# Mutational analysis of a minibinder against ribosomal protein L22

The target is 50S ribosomal protein L22 from Frankliniella fusca, possibly a single domain of it. Its binding site combines β-strands bearing aromatic and basic residues, a hydrophobic helical surface and a C-terminal loop.

Target sequence: MAYAFCDMQMLRGAKDEYVIKEFSLYSSQYDGSRGTTIFKPPYAETILTPEQRKRNTYISRHIHGLKWNSGTVPYEHLGDMIQDLLRDYNRIYVKGVEKLRLLLGYAPRTSWRTCV

Starting 66-residue minibinder: SRVVEVPLERLDEEIRERPELRDLFRVPDLDSDEPVIGYLRDGPLVVDDLSISAEGILRIEYHIRN

Co-folded model of the target and the binder:
């Protein structure tokens, strides 16, 4: 039985969508080791309005410390990373229902049992 | 604050058997080996810390929201 715990930290995009900045994985398969990936933004911060940038500044300062331009991994790799997670583990746990729903946006719902 | 510790390899059994873990987790019925995604509740219990040791022991520190 392969177990993973994952967590995500997000900002908000131009269409009020969640933009994942950090994906953290902790797994029994790796002797309890933890992997963290910080993603580059999917588009330039200039796409956001001043009000949207102010909101993201608040989130950065008070919640997780990650800025729009933080990260080293191209955003287009996010989908493949989540598909690898869904392939490699039998049990996945996330912190909170909102993050569960975000994760499920990357998965066929018929291949995984959930409470949502 | 309170602390719960459980071996990861027994987590499904422990959630089924221990009330405090059922209060912390939302999962579907764990009677099978089918793939499952569950979550830690955002309810009256607030998780303060979560860690997994090198031995595979899940440790959750939590408190009850005032």
């Amino acid at each position: 039985m392969a177990y993973a715990f994952c967590d995500m930290q997000m900002l908000r995009g131009a269409k009020d969508e969640y933009v994942i900045k950090e994906f953290s994985l902790y797994s029994s398969q790796y002797d309890g080791s933890r992997g963290t990936t910080i993603f580059k933004p999917p588009y330039a911060e200039t796409i956001l309005t001043p009000e949207q940038r102010k909101r993201n500044t608040y989130i950065s300062r008070h919640i997780h410390g990650l800025k729009w331009n933080s990260g080293t991994v191209p955003y287009e790799h996010l989908g493949d990373m989540i598909q690898d997670l869904l392939r490699d583990y039998n049990r996945i746990y996330v912190k909170g229902v909102e993050k569960l729903r975000l994760l499920l946006g990357y998965a066929p719902r018929t291949s995984w049992r959930t409470c949502v | 604050s309170r602390v719960v510790e459980v071996p990861l390899e027994r987590l499904d059994e422990e959630i089924r058997e221990r009330p405090e873990l059922r209060d912390l987790f939302r999962v579907p019925d764990l009677d099978s080996d089918e793939p499952v995604i569950g979550y830690l509740r955002d309810g009256p219990l607030v998780v303060d810390d979560l860690s997994i040791s090198a031995e595979g022991i899940l440790r959750i520190e939590y408190h009850i929201r005032n």

Binder residues 36–40 form a strand that pairs with target residues 90–96. All structures and binding effects described here are computed predictions, not experimental findings. Each variant is built on and compared with the best design so far, called the reference.

## 1. L11Q

Computed against the starting design, L11Q is negative for binding. Leu11, in the binder's first helix, rests against target Tyr93, whereas the variant cannot be placed reliably on the target. A polar amide probably suits this aromatic surface less well than leucine does.

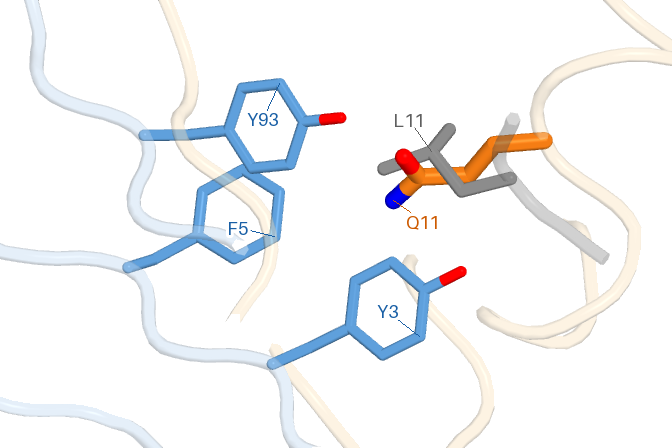
L11Q overlaid on the reference pose near target Tyr3, Phe5 and Tyr93, with the old side chain gray, the new one orange and target residues blue. Here and below, any dashes link polar atoms that lie close in one sampled model; a bond that most other predictions lack is treated as absent in the text.

## 2. V36T

With V36T in the binder, predicted binding rises sharply. Val36, on the pairing strand, makes backbone hydrogen bonds with target Asn90 and Ile92 and touches Arg91. Threonine preserves these and adds packing and a hydrogen bond to target Arg113. Its hydroxyl likely suits the neighboring arginines while the branched shape is retained. V36T is carried forward.

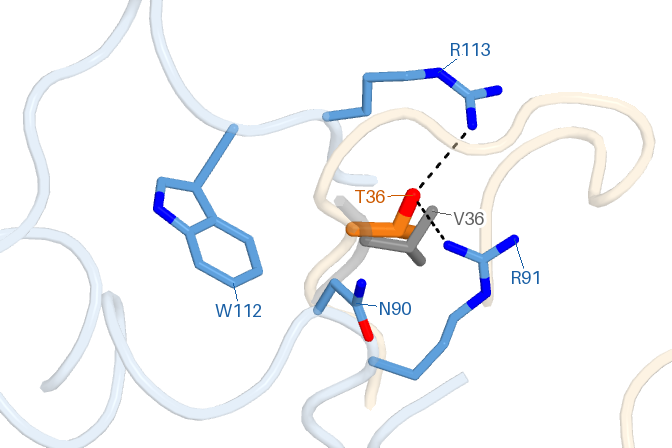
V36T beside target Asn90, Arg91, Trp112 and Arg113.

## 3. P28A/I37Q/L50F

Following P28A/I37Q/L50F, the target is expected to be bound far more weakly than by the reference. Binder Pro28 lies against target residues 113–115, binder Ile37 against target Ile92, Leu100, Leu103 and Trp112, and binder Leu50 against target Phe5 and Tyr26. The variant has no dependable binding mode. Placing glutamine in a hydrophobic cluster is a plausible cause, although it is not tested alone.

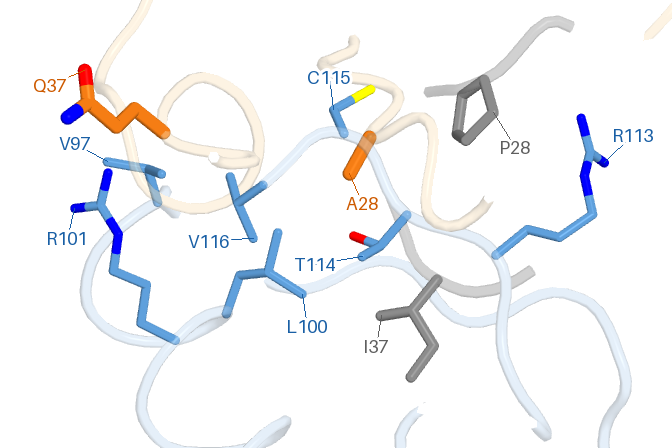
I37Q and P28A overlaid on the reference pose near target Leu100, Arg113, Thr114 and Cys115.

## 4. R26A/T36S/Y39I

For R26A/T36S/Y39I, modelled affinity is improved over the reference. Binder Ala26 settles against target Cys115, which arginine only grazes. Binder Ser36 keeps the strand pairing and hydrogen-bonds to target Arg91 instead of Arg113. Binder Ile39 stays on target Gly96 and Leu100 while exchanging Val97 for Val116. The credit cannot be divided, and all three mutations enter the reference.

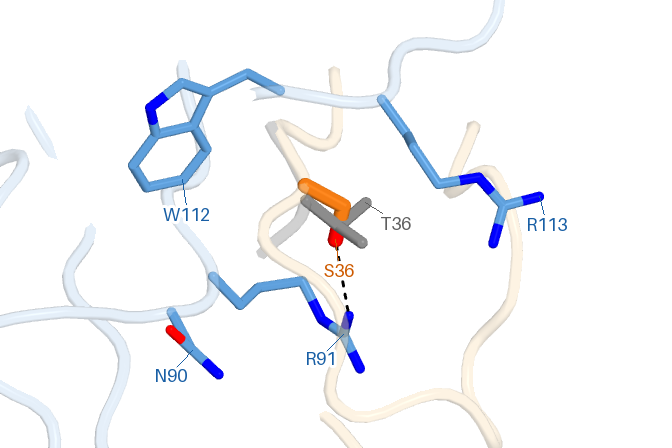
T36S with target Asn90, Arg91, Trp112 and Arg113.

## 5. P35G/V47A/E55S

Relative to the reference, P35G/V47A/E55S is computed to be strongly negative for binding. Binder Pro35 sits against target Trp112 and shares a backbone hydrogen bond with Arg113. Binder Val47 and Glu55 only brush target Lys95 and Arg34, respectively. No reliable complex emerges, perhaps because glycine removes both packing surface and rigidity just before the pairing strand.

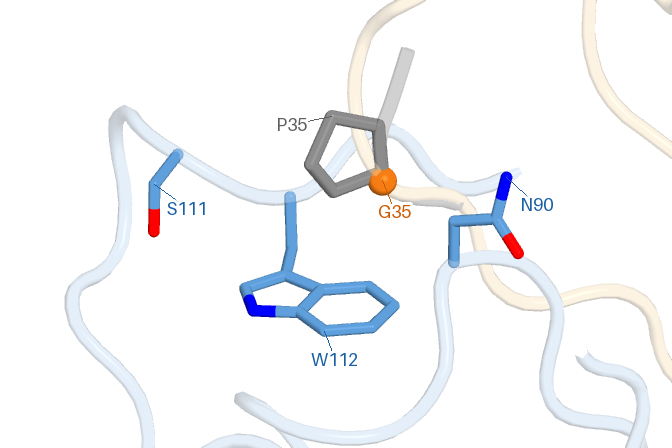
P35G near target Asn90, Ser111 and Trp112.

## 6. E34R/A54S

If E34R/A54S is introduced, predicted binding falls steeply. Glu34, in a binder loop, forms a salt bridge with target Arg113, and arginine replaces that attraction with neighboring positive charges. Binder residue 54 remains marginal to target Arg34, so the charge reversal is the likelier cause.

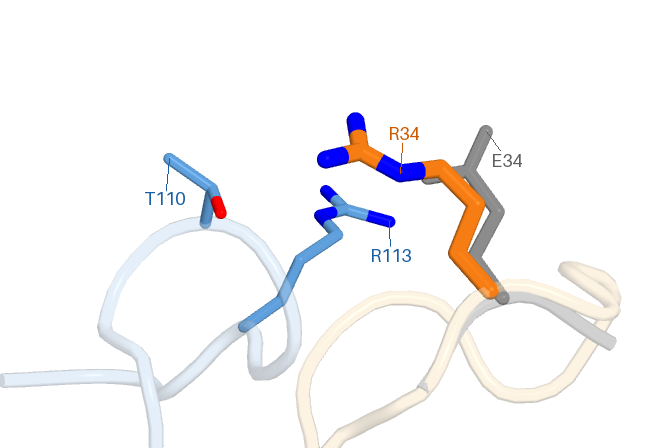
E34R beside target Thr110 and Arg113.

## 7. I15V/D33V/G38A

After I15V/D33V/G38A, the target is predicted to be bound less well than by the reference. The shorter binder Val15 scarcely reaches target Tyr93, and binder Val33 loses contact with target Met1. Binder Ala38 adds packing against target Tyr93, but the backbone bond between binder Leu40 and target Gly96 disappears. Reduced helix packing and a disturbed strand may both contribute.

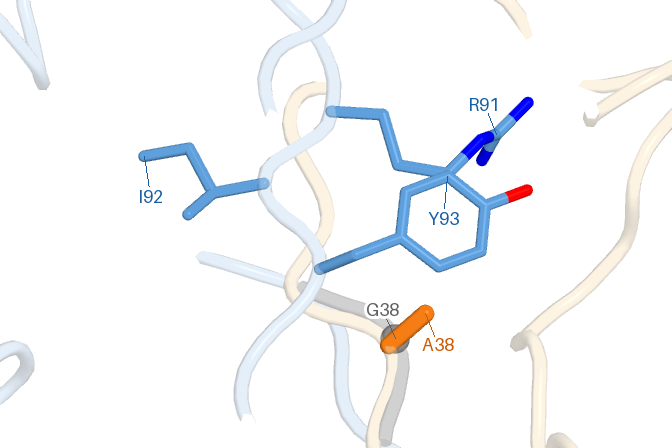
G38A alongside target Arg91, Ile92 and Tyr93.

## 8. L11F

With L11F, computed affinity is diminished versus the reference. Phenylalanine keeps leucine's contacts with target Tyr3 and Tyr93 and also reaches Phe5. However, binder Ile15 leaves target Tyr93, binder Leu50 leaves target Phe5, and binder Leu40 loses its backbone bond to target Gly96. The larger ring appears to fit at the expense of other contacts.

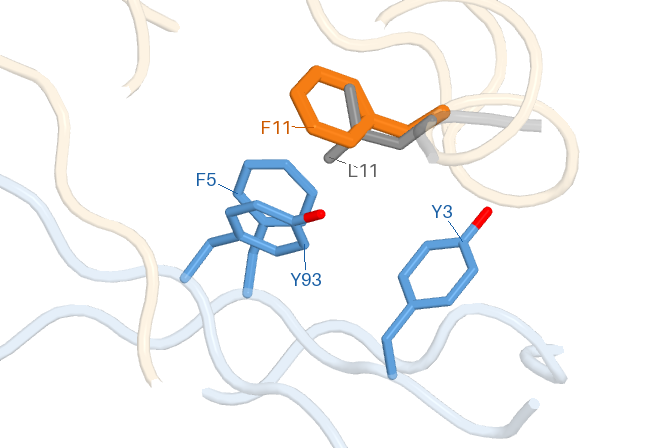
L11F among target Tyr3, Phe5 and Tyr93.

## 9. L30P/P35R

In the computed comparison with the reference, L30P/P35R is negative for binding. Binder Arg35 retains contact with target Trp112 and gains hydrogen bonds to the target backbone at Leu86, Arg87 and Tyr89. Meanwhile, binder residues 30 and 33 lose their backbone bonds to target Arg91 and Asn90, respectively. Relocating the proline may reshape this loop enough to outweigh the new bonds.

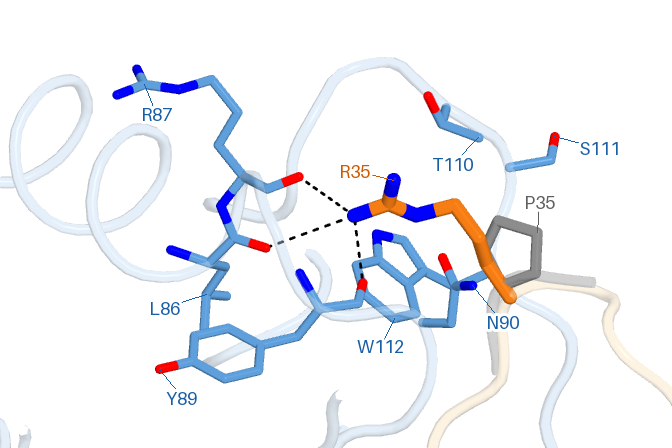
P35R with target Leu86, Arg87, Tyr89, Asn90 and Trp112.

## 10. E9I/S36D

When the binder carries E9I/S36D, modelled binding drops markedly. Binder Asp36 maintains strand pairing and forms a salt bridge with target Arg91. Binder Ile9 touches target Ser28, but binder residues 9 and 12 both lose backbone hydrogen bonds to target Tyr3. Those losses, or the cost of partly burying a carboxylate, could exceed the value of the salt bridge.

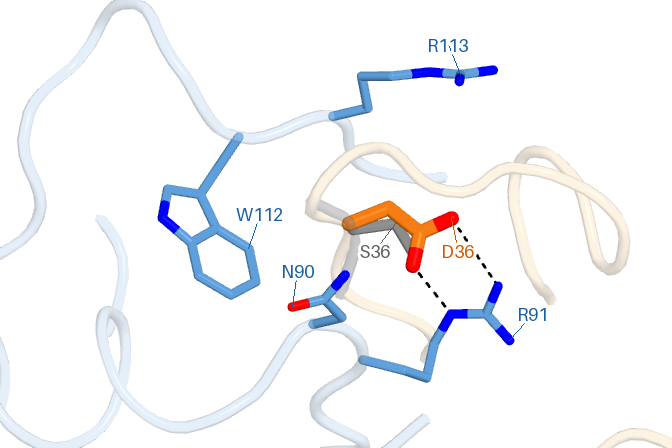
S36D near target Asn90, Arg91, Trp112 and Arg113.

## 11. G38T

Following G38T, the target is expected to be bound much less well than by the reference. Binder Gly38 lies midway along the pairing strand, bonded to the backbone of target Ile92 and Val94. The variant finds no convincing placement. Together with the alanine-containing variant 7, this suggests little room for a side chain here.

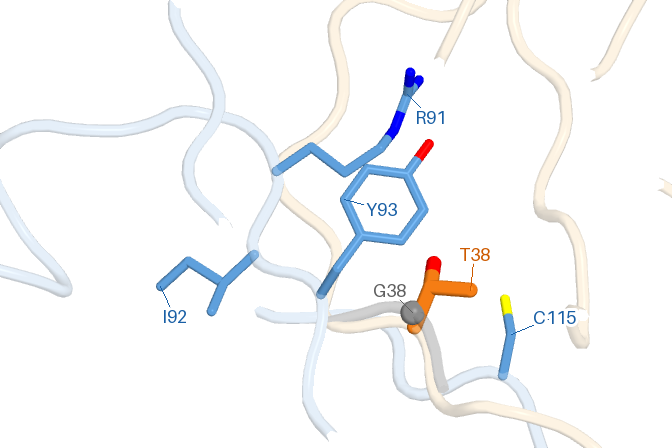
G38T beside target Arg91, Ile92, Tyr93 and Cys115.

## 12. D29Y/L40W

For D29Y/L40W, predicted affinity is greatly diminished versus the reference. Binder Tyr29 engages target Arg113 more closely, and binder Trp40 keeps the strand pairing while extending its packing from target Lys95 to Tyr93 and Val94. Yet binder Leu8 and Glu9 lose their backbone bonds to target Tyr3, and Leu8 leaves target Tyr26. The added bulk may displace this binder loop.

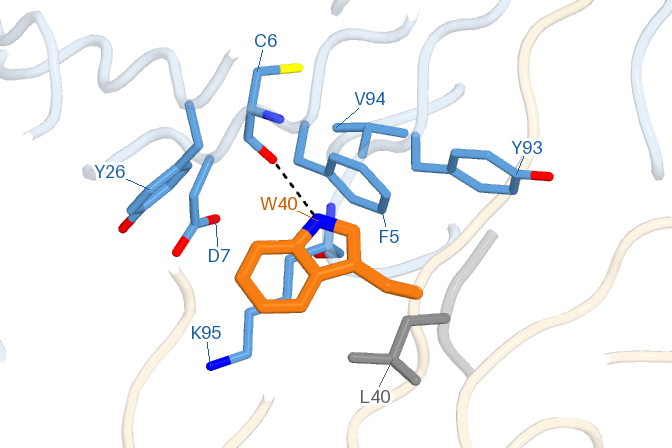
L40W with target Phe5, Tyr93, Val94 and Lys95.

## 13. R10L/D12H/I39Y

Computed against the reference, R10L/D12H/I39Y is strongly negative for binding. Binder His12 hydrogen-bonds to target Arg91 but lacks aspartate's salt bridge to it and hydrogen bonds to target Tyr3 and Tyr93. Binder Leu10 makes no stable contact, and the restored Tyr39 trades target Val116 for Val94 and Val97. Binder Leu8 and Glu9 again lose their bonds to target Tyr3. The weakened polar network is a likely explanation, though no mutation is isolated.

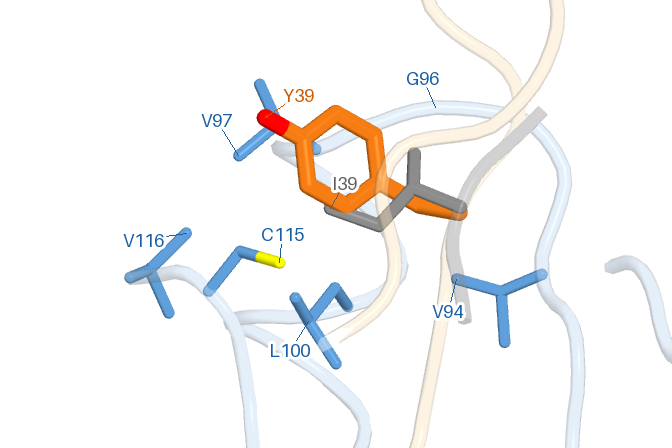
I39Y near target Val94, Gly96, Val97, Leu100 and Val116.

## 14. R10K/V27M/P35L

If R10K/V27M/P35L is made, predicted binding goes down substantially. In the reference, binder Arg10 skims target Tyr3, binder Val27 contacts target Arg91 and Tyr93, and binder Pro35 meets target Trp112. The variant's position on the target is uncertain. Loss of the proline is again a candidate cause, but the longer methionine could also interfere.

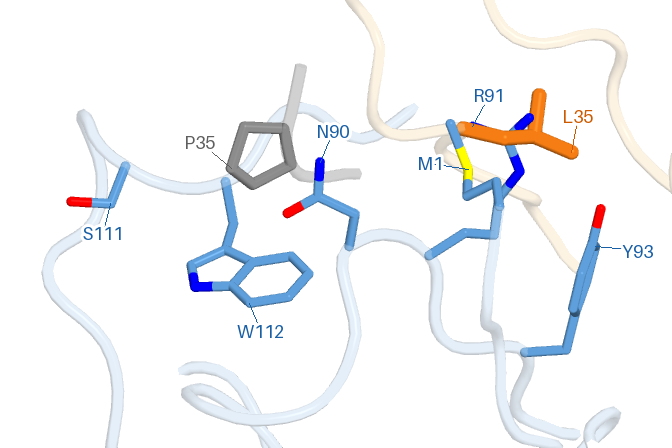
P35L overlaid on the reference pose near target Asn90, Arg91, Ser111 and Trp112.

## 15. D33N/L50F

After D33N/L50F, the target is predicted to be bound better than by the reference. Binder Asn33 keeps aspartate's contacts with target Met1 and Asn90. Phe50, on the binder's third strand, retains target Phe5 and also reaches Asp7 and Lys95. The ring may cover this patch more fully, although removing the charge at binder position 33 could also help. Both mutations are carried forward, and the result suggests that L50F alone does not explain variant 3.

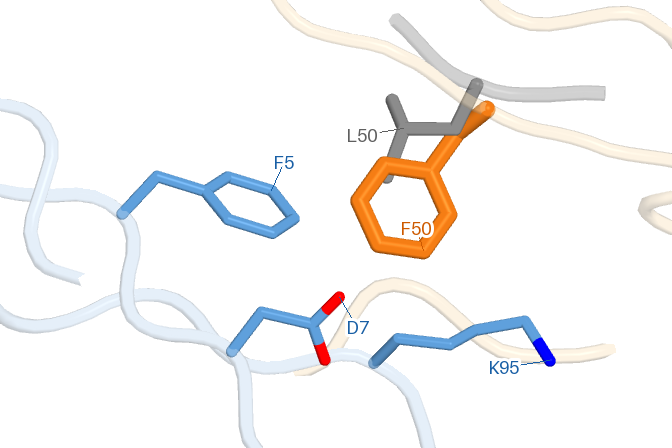
L50F beside target Phe5, Asp7 and Lys95.

## 16. L11Y/P35T

With L11Y/P35T, modelled affinity is far below that of the reference. The mutations replace binder Leu11, which lies against target Tyr3 and Tyr93, and binder Pro35, which lies against target Trp112. No trustworthy pose results. Earlier variants suggest that excess bulk at the first position and loss of the proline ring at the second may each be costly.

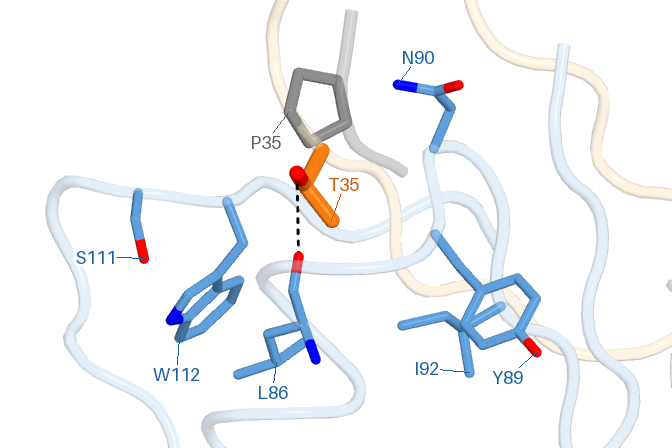
P35T near target Asn90, Ile92, Ser111 and Trp112.

## Resulting design

Variant 15 is the best design overall and is predicted to bind far better than the start, from which it differs by R26A/D33N/V36S/Y39I/L50F.

Final sequence: SRVVEVPLERLDEEIRERPELRDLFAVPDLDSNEPSIGILRDGPLVVDDFSISAEGILRIEYHIRN

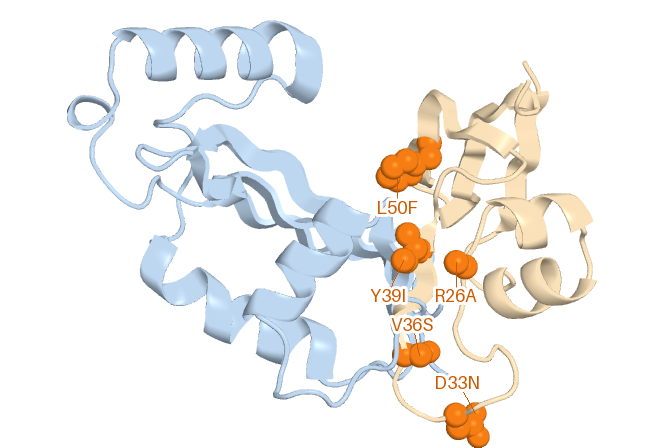
The final complex, with the target pale blue, the binder pale orange and side chains that differ from the start as orange spheres.

## What the target wants from a binder

The predictions favor a binder strand at positions 36–40 paired with target residues 90–96. They support a small hydroxyl side chain at 36, near target Arg91 and Arg113, and glycine at 38, each backed by a single-mutation variant. Evidence from combined mutations favors proline at 35 against target Trp112 and hydrophobic residues at 37 and 39 facing target Leu100.

On the target's aromatic surface, the predictions prefer leucine at binder position 11 over glutamine or an aromatic ring. The best design also places binder Ile15 on target Tyr93 and binder Phe50 on target Phe5, and pairs acidic binder residues 12 and 34 with target Arg91 and Arg113, respectively.

The predictions disfavor a side chain at binder position 38, and combinations that replace Pro35, put a polar residue at 37 or a positive charge at 34. They also argue against gaining local contacts at the cost of backbone hydrogen bonds to target Tyr3 or along the paired strand.